# Side-chain swaps in a minibinder against a Thiocapsa LSDAT domain

The binder covered two neighbouring surfaces of an LSDAT prokaryote domain-containing protein from Thiocapsa: a largely nonpolar helical face bordered by charged residues and loops, and a pocket with aromatic and acidic side chains. All structures and effects on binding described here were computed, not measured.

Target sequence: MDATSNAAGLAPLVWISHPHGRPEPGELDAALAAVGLSDPMPVLVLVGGAANLSEGVAPALLRLFELLAPQLDALGAAVIDGGTAFGVMALMGRARRCTGARFPLIGIAPQGAVTIDTGEPNPLAREDGRVRLDPEHTHFMLVPGEGWGDESPWLSAVADRLARGRGTLMLVAAGGAITRLDVAHRLLTGGRVLVLAGSGGTADRFADWRRDGRSLPDVDLAEAGRGLLEVLDLADAQETLPALVEQSLAR

Starting binder, 86 residues: MSPVETIKKRIDEIARRLDDDDDDDDDDDDDLFMMFFQLIPFVNRFRNDDEDDDLDDQVMRLLKRAIIRSDRNDDDDDDDDYDDFR

Co-folded model of the target and the binder:
């Protein structure tokens, strides 16, 4: 495990060298300490649309994240996402900057899909397949993996270790196949998920499932599954989401 | 039949459908993913011993396969597009 907290122009980051890509609690604790995040705090995990996020939805999400950003500061919370400058990740970084918020904004990304160079390509980077980490993020954890999706179990595992019994919430806005994987990992670890209906993509698919149940062939299984995933209409989110975030993340 | 046995039968059914390489219908792959995804909270609810760790691994392997299969066939489906860069 290597930390690069003083690299020129980069936010604190750590490489996790676990050979099988499976998160281990002790290794997560050491990685968090290496980037200066040893104290427990509530965690919002943000997943959703990236480069293909609809322009029709992005302004509403930006306004929503600008509303949340001062609240996240007041709660002493952190945000975890994928750490690139696209979609919901870019909107959260922009909201943090524009509001003057200071919560940790933590990017988790697979080592094979990103580059860390300060304006120069990583010498080991593939030509067109690697992207830069978002400069609006305050911390990075580079996890084992060659491509997008390999980092998905780490979002949930890091959130649980950073929170250490404090509150967590996964917020879902739009998104595609990787967002489906993110939600699957969150639910498998017992985390609570809130999807923004009307944002499109994966969020709308889960909202339809939660509200309707038509996709389930067994009614008893449908009832048992409804406890972890809840739905909020994006149109109502400005009025309702702050209370839900408070309920999930306070203390 | 017990809830764990029901879950395992569903997992086996999904695995058999994923092994069928003749199926190019992206809507069927998405429905299969959502059926499988809906089982995940039940895995958590009924997991209560060490054998259930193997079930988690099975579930996640199948989910990754379903995602890969869905992405191969979908350049124009805006709901199923995997965003590059996350």
């Amino acid at each position: 495990m290597d930390a690069t907290s003083n690299a020129a122009g980069l936010a604190p980051l750590v490489w996790i060298s676990h050979p099988h890509g499976r998160p281990e609690p002790g290794e997560l604790d050491a990685a968090l300490a290496a980037v200066g995040l040893s104290d427990p705090m509530p965690v919002l995990v943000l997943v959703g649309g990236a480069a293909n996020l609809s322009e029709g939805v992005a302004p509403a999400l930006l306004r929503l994240f600008e509303l949340l950003a001062p609240q996240l500061d007041a709660l002493g919370a952190a945000v975890i996402d994928g750490g690139t400058a696209f979609g919901v990740m870019a909107l959260m970084g922009r909201a943090r900057r524009c509001t003057g918020a200071r919560f940790p904004l933590i990017g988790i990304a697979p080592q094979g899909a990103v580059t860390i160079d300060t304006g120069e390509p990583n010498p080991l980077a593939r030509e067109d397949g690697r992207v830069r980490l978002d400069p609006e993020h305050t911390h990075f954890m580079l996890v084992p993996g060659e491509g997008w999706g390999d980092e998905s179990p780490w979002l949930s595992a890091v959130a649980d270790r950073l929170a250490r019994g404090r509150g967590t919430l996964m917020l879902v806005a739009a998104g595609g196949a990787i967002t489906r994987l993110d939600v699957a990992h969150r639910l498998l670890t017992g985390g609570r998920v809130l999807v923004l209906a009307g944002s499109g993509g994966t969020a709308d698919r889960f909202a339809d499932w939660r509200r309707d149940g038509r996709s389930l062939p067994d009614v008893d299984l449908a009832e048992a599954g409804r406890g972890l995933l809840e739905v909020l209409d994006l149109a109502d989110a400005q009025e309702t989401l702050p209370a839900l975030v408070e309920q999930s993340l306070a203390r | 039949m017990s809830p764990v046995e029901t879950i395992k039968k569903r997992i086996d059914e999904i695995a058999r459908r994923l092994d069928d390489d003749d199926d190019d219908d992206d809507d069927d792959d998405d429905d299969l993913f959502m059926m499988f995804f809906q089982l995940i909270p039940f895995v958590n609810r009924f997991r209560n011993d060490d054998e259930d760790d193997d079930l988690d691994d099975q579930v996640m392997r199948l989910l990754k396969r379903a995602i890969i299969r869905s992405d191969r066939n979908d350049d124009d489906d805006d709901d199923d597009d995997y965003d590059d860069f996350r």

Binder helices 2 and 3 lay across target A184, L187 and L188, while the binder's tail reached the pocket near target W148. Each step applied swaps to the template, the best binder so far, and was compared with it.

## Step 1: R47N and R86E

R47N with R86E gave a poorer predicted binder, with no reliable pose. Binder R47 had only grazed target L188, but R86 had formed salt bridges with target E151 and D182. A glutamate would probably be repelled by those acids.

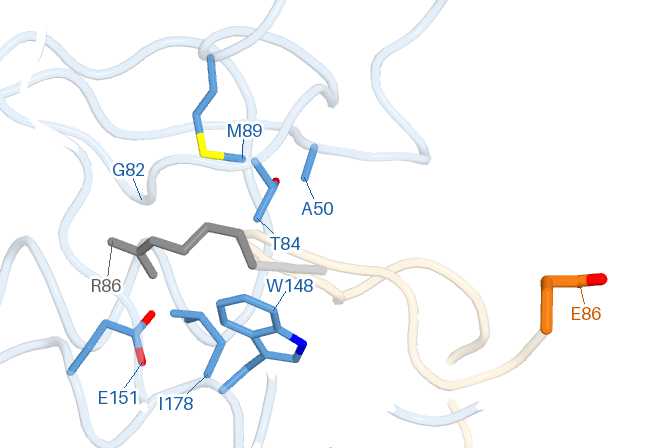
R86E, overlaid on the earlier pose, near target W148 and E151, with the old side chain gray, the new orange and target residues blue. Dashes in these pictures mark polar contacts in a single prediction; only those that persist from model to model count as bonds in the text.

## Step 2: F33S and D57Y

F33S and D57Y left predicted affinity about unchanged, and the template was kept. Serine gave up most of the phenylalanine's packing on target R180, while the tyrosine settled against target R22. The two effects may have cancelled.

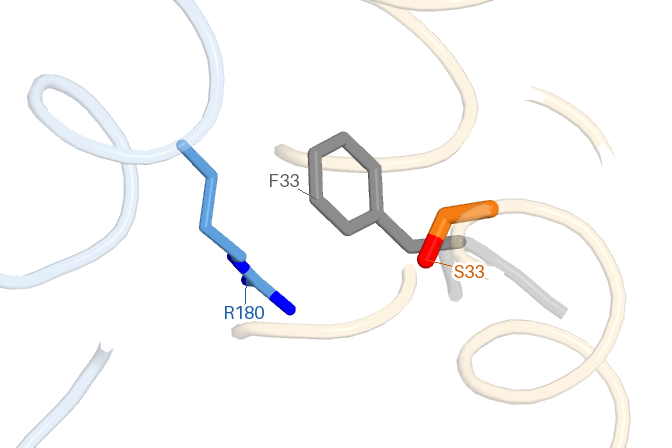
F33S beside target R180.

## Step 3: I67A and F85G

With I67A and F85G, predicted affinity decreased, and the pose was uncertain. Binder I67 had rested on target A177 and L181, and F85 on target A51, F86 and V131. Both swaps removed nonpolar bulk, plausibly leaving these patches uncovered.

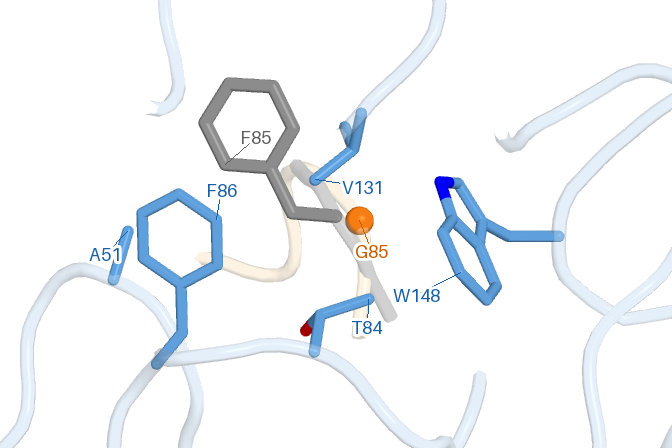
F85G near target A51, F86 and V131.

## Step 4: F42R and N44R

F42R and N44R together outperformed the template in silico and replaced it. Binder position 42 traded packing on target L221, A222, A224 and G225 for a salt bridge with target D218. R44 kept the contact with target L188 and added a hydrogen bond to the L187 backbone. Long, charged side chains may suit this rim, although neither swap was tested alone.

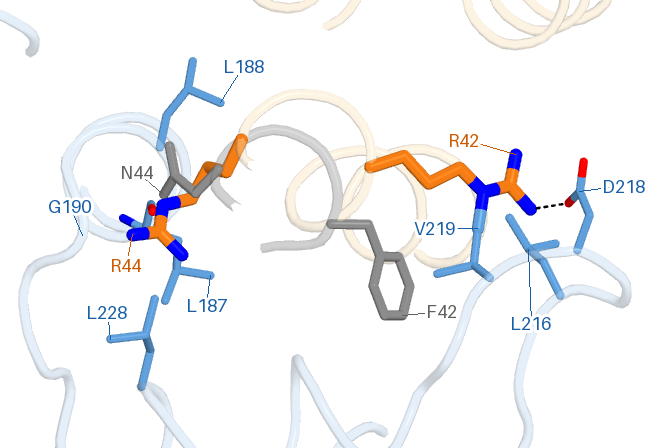
N44R and F42R near target L187, L188 and D218.

## Step 5: D56A and M60L

The predicted effect of D56A and M60L was negative. Alanine lost the aspartate's contact with target L188. Leucine retained target H185 and L188 but not L181 or A184, suggesting that the longer, flexible methionine spanned this surface better.

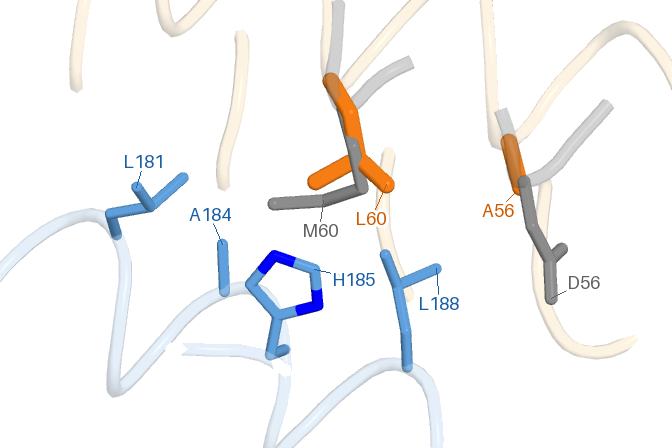
M60L and D56A near target L181, A184, H185 and L188.

## Step 6: Q38S and V43I

Q38S with V43I underperformed in silico. The short serine lost the glutamine's hydrogen bond to the target R214 backbone and only brushed L216. Isoleucine met target L188 as valine had, but the binder shifted, complicating attribution.

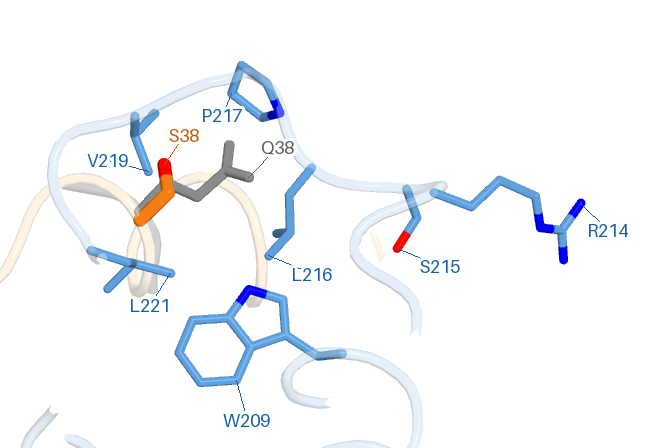
Q38S near target R214, L216 and P217.

## Step 7: T6V and M60F

T6V and M60F were predicted to diminish binding sharply, and no dependable pose emerged. Binder T6 had made no stable target contact. The likelier cause was the rigid ring at position 60, which may not have fitted where methionine lay between target L181 and L188.

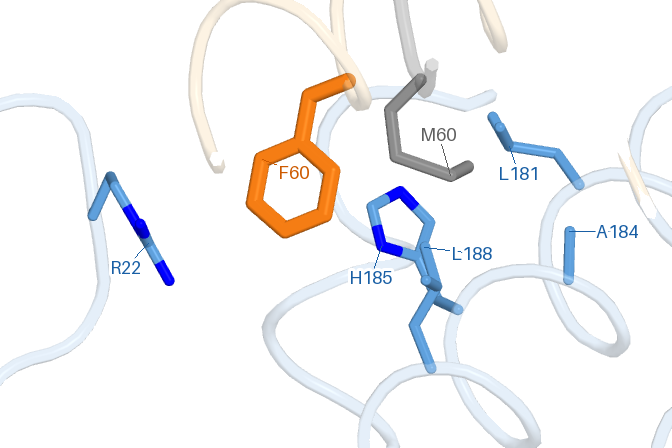
M60F near target L181, H185 and L188.

## Step 8: R10Y and D30N

Predicted affinity fell with R10Y and D30N. The tyrosine gained packing on target L216, D218 and V219 and a hydrogen bond to the D218 backbone. However, neutralizing binder D30 removed its salt bridge with target R205, and binder S70 lost a hydrogen bond to target R180. New salt bridges arose elsewhere too, so the contacts did not readily explain the decline.

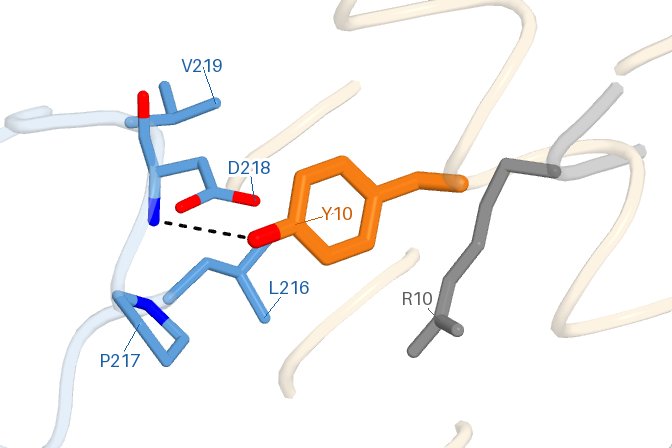
R10Y near target L216, D218 and V219.

## Step 9: K64M and R86Y

K64M and R86Y produced a much poorer predicted binder that could not be placed reliably. Binder K64 had paired with target D150, and R86 with target E151 and D182. Both replacements were uncharged and could not preserve those salt bridges.

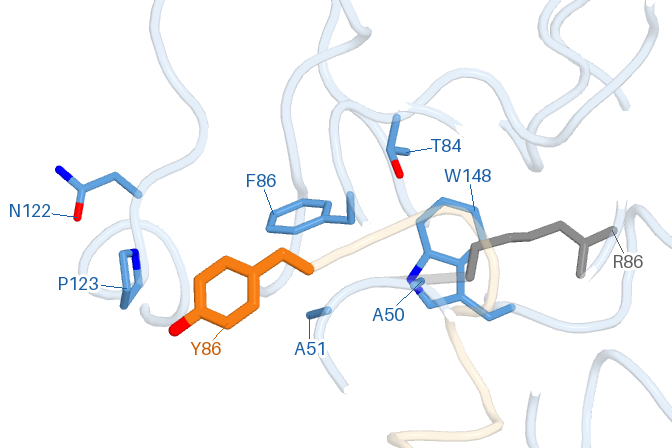
R86Y, overlaid on the earlier pose, near target T84, F86 and W148.

## Step 10: D83I and F85G

D83I combined with F85G had a negative predicted effect. Isoleucine only skimmed target V131 and W148, and glycine could not reproduce the ring's packing. Binder D84 also lost hydrogen bonds to target A51 and N52, suggesting that F85 helped position the tail.

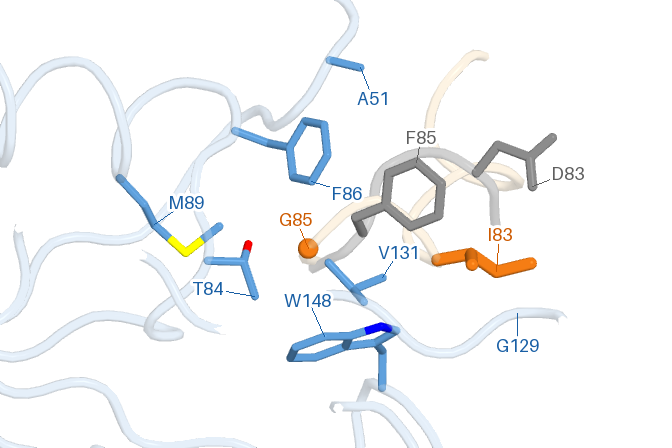
F85G and D83I near target A51, F86, V131 and W148.

## Step 11: F33V and R42Y

F33V with R42Y performed about as well in silico as the template, which was retained. Valine made little contact with target R180. Tyrosine exchanged the salt bridge to target D218 for packing on V219 and L221 and a hydrogen bond to the L221 backbone. A positive charge at binder position 42 therefore seemed dispensable.

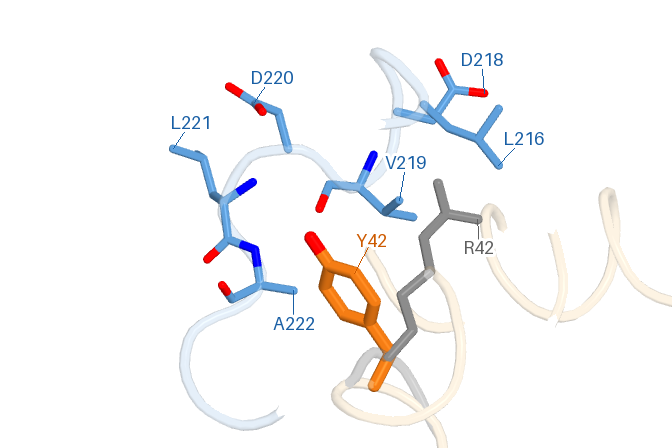
R42Y near target D218, V219 and L221.

## Step 12: V43M and M60R

Predicted affinity dropped steeply with V43M and M60R, leaving no trustworthy pose. Both original side chains had lain against target L188. Crowding at binder position 43, or a charge introduced onto this mostly nonpolar surface, could account for the loss.

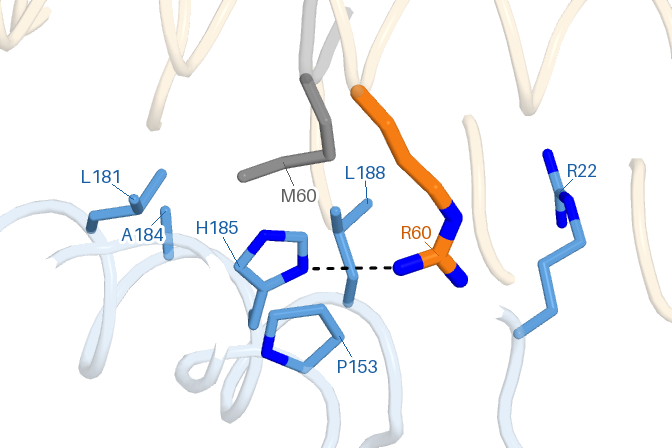
M60R near target L181, A184 and L188.

## Step 13: R44M and F85G

R44M and F85G were predicted to diminish binding. Methionine packed against target L187, L188 and L228 but lacked the arginine's hydrogen bond. Glycine again forfeited the ring's contacts, and binder D84 lost its backbone hydrogen bond with target A51.

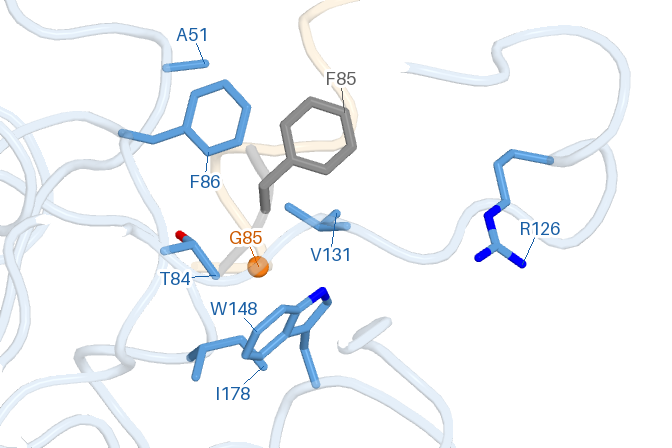
F85G near target A51, F86 and W148.

## Step 14: Q38N and K64E

The predicted effect of Q38N and K64E was strongly negative, and the binder's placement was uncertain. Asparagine may have been too short to reach the target R214 backbone. Glutamate put a like charge where lysine had paired with target D150.

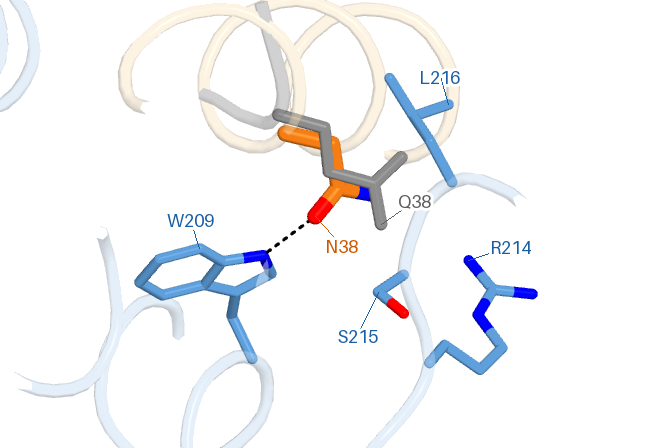
Q38N near target R214 and L216.

## Step 15: F33A and F85L

F33A with F85L underperformed badly in silico and yielded no credible pose. Earlier variants had tolerated smaller residues at binder position 33, beside target R180. That pointed tentatively to position 85, where leucine may have been a poor substitute for a flat ring against target F86.

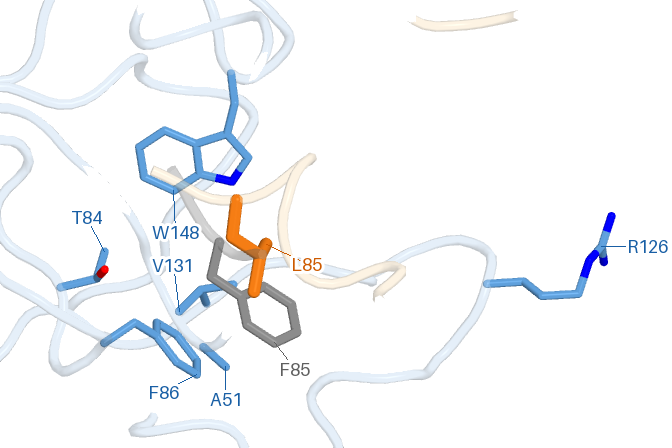
F85L near target A51, F86 and V131.

## Step 16: F85L and R86F

F85L and R86F made a poorer predicted binder. Leucine held no lasting target contact, while the new phenylalanine packed only on target W148, without the arginine's salt bridges. The binder also shifted. Nonpolar character alone appeared insufficient for this pocket.

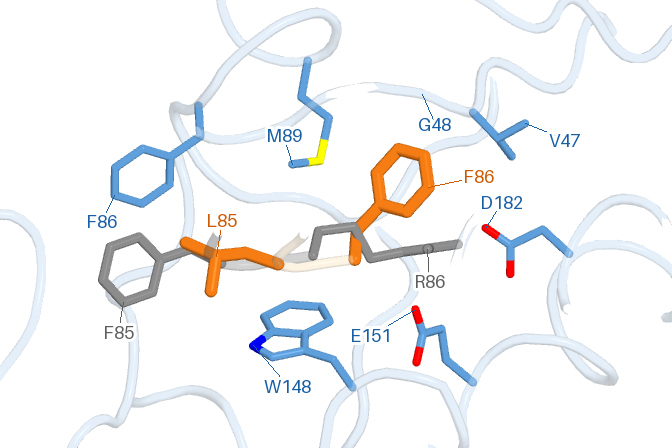
R86F and F85L near target F86, W148, E151 and D182.

## Step 17: L63V and D80P

L63V and D80P were predicted to boost binding greatly, and this variant became the template. Valine gave up the leucine's packing on target L181 and only grazed A184, while position 80 had no stable target contact before or after. The binder shifted, with D29 gaining a hydrogen bond and packing with target W209, and D30 pairing with target R214. Some helix 2 packing on target R180, A184 and W209 was lost. The smaller valine may have let the helices resettle, or proline may have stiffened the tail, but local contacts did not explain the gain.

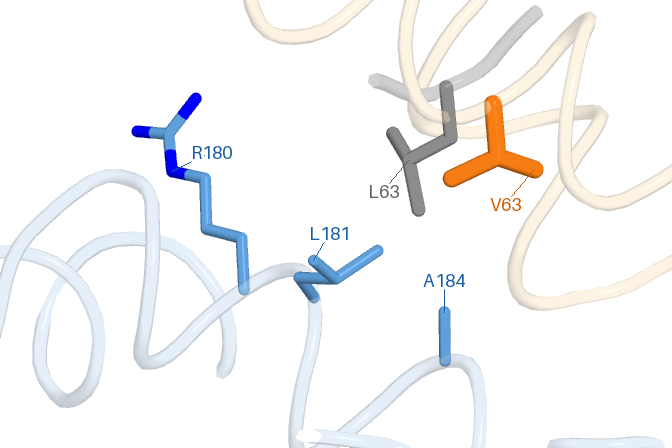
L63V near target R180, L181 and A184.

## Step 18: M60L and D81L

With M60L and D81L, predicted affinity decreased markedly. Leucine at position 60 again missed target A184, and neither residue at 81 engaged the target steadily. The pose moved, undoing the contacts of binder D29 with target W209 and of D30 with target R214.

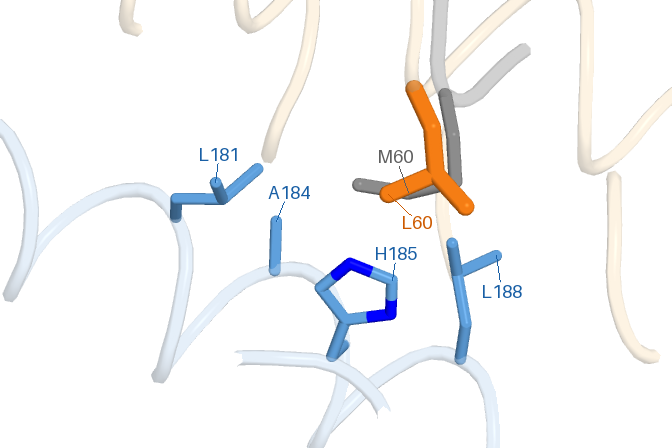
M60L near target A184, H185 and L188.

## The final design and the target's preferences

The best design came from step 17 and carried F42R, N44R, L63V and D80P. It was a far better predicted binder than the starting design, with a confidently modelled interface.

Final binder: MSPVETIKKRIDEIARRLDDDDDDDDDDDDDLFMMFFQLIPRVRRFRNDDEDDDLDDQVMRLVKRAIIRSDRNDDDDDDPDYDDFR

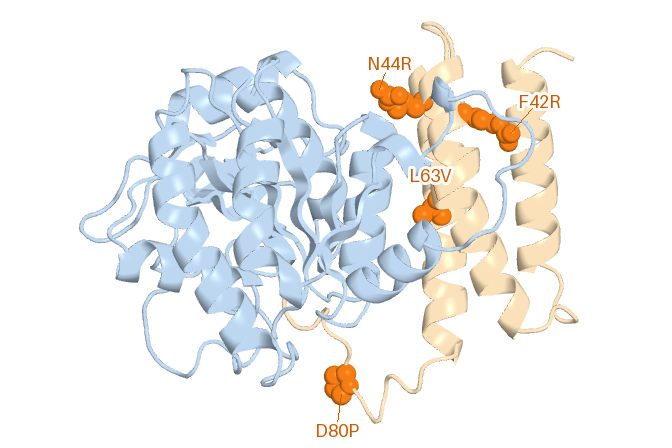
The final complex, with the target pale blue, the binder pale orange and side chains differing from the start as orange spheres.

Because swaps were paired, preferences at single positions remained inferences. In the pocket, the predictions favored an aromatic binder F85 against target A51, F86 and V131, and a positively charged R86 reaching target E151 and D182. Binder D84 supported them through hydrogen bonds to target A51 and N52.

On the helical face, they favored nonpolar coverage. Flexible M60, with binder I40 and V43, covered the patch around target A184 and L188, while binder I67 covered target A177 and L181. Binder L32, F33, F36 and F37 surrounded target W209, so the earlier tolerance at position 33 may not carry over to the final pose.

At the edges, the favored design paired binder D29 and D30 with target R205 and R214, and binder D53 and D57 with target R22. It also kept R44 against target L188 and K64 against target L181, alongside a compact V63 and P80. Position 42 appeared more permissive.

The predictions argued against shrinking F85, removing the positive charge at 64 or 86, shortening Q38, or placing branched, aromatic or charged side chains at 60. Every variant containing such a swap was a poorer predicted binder than its template.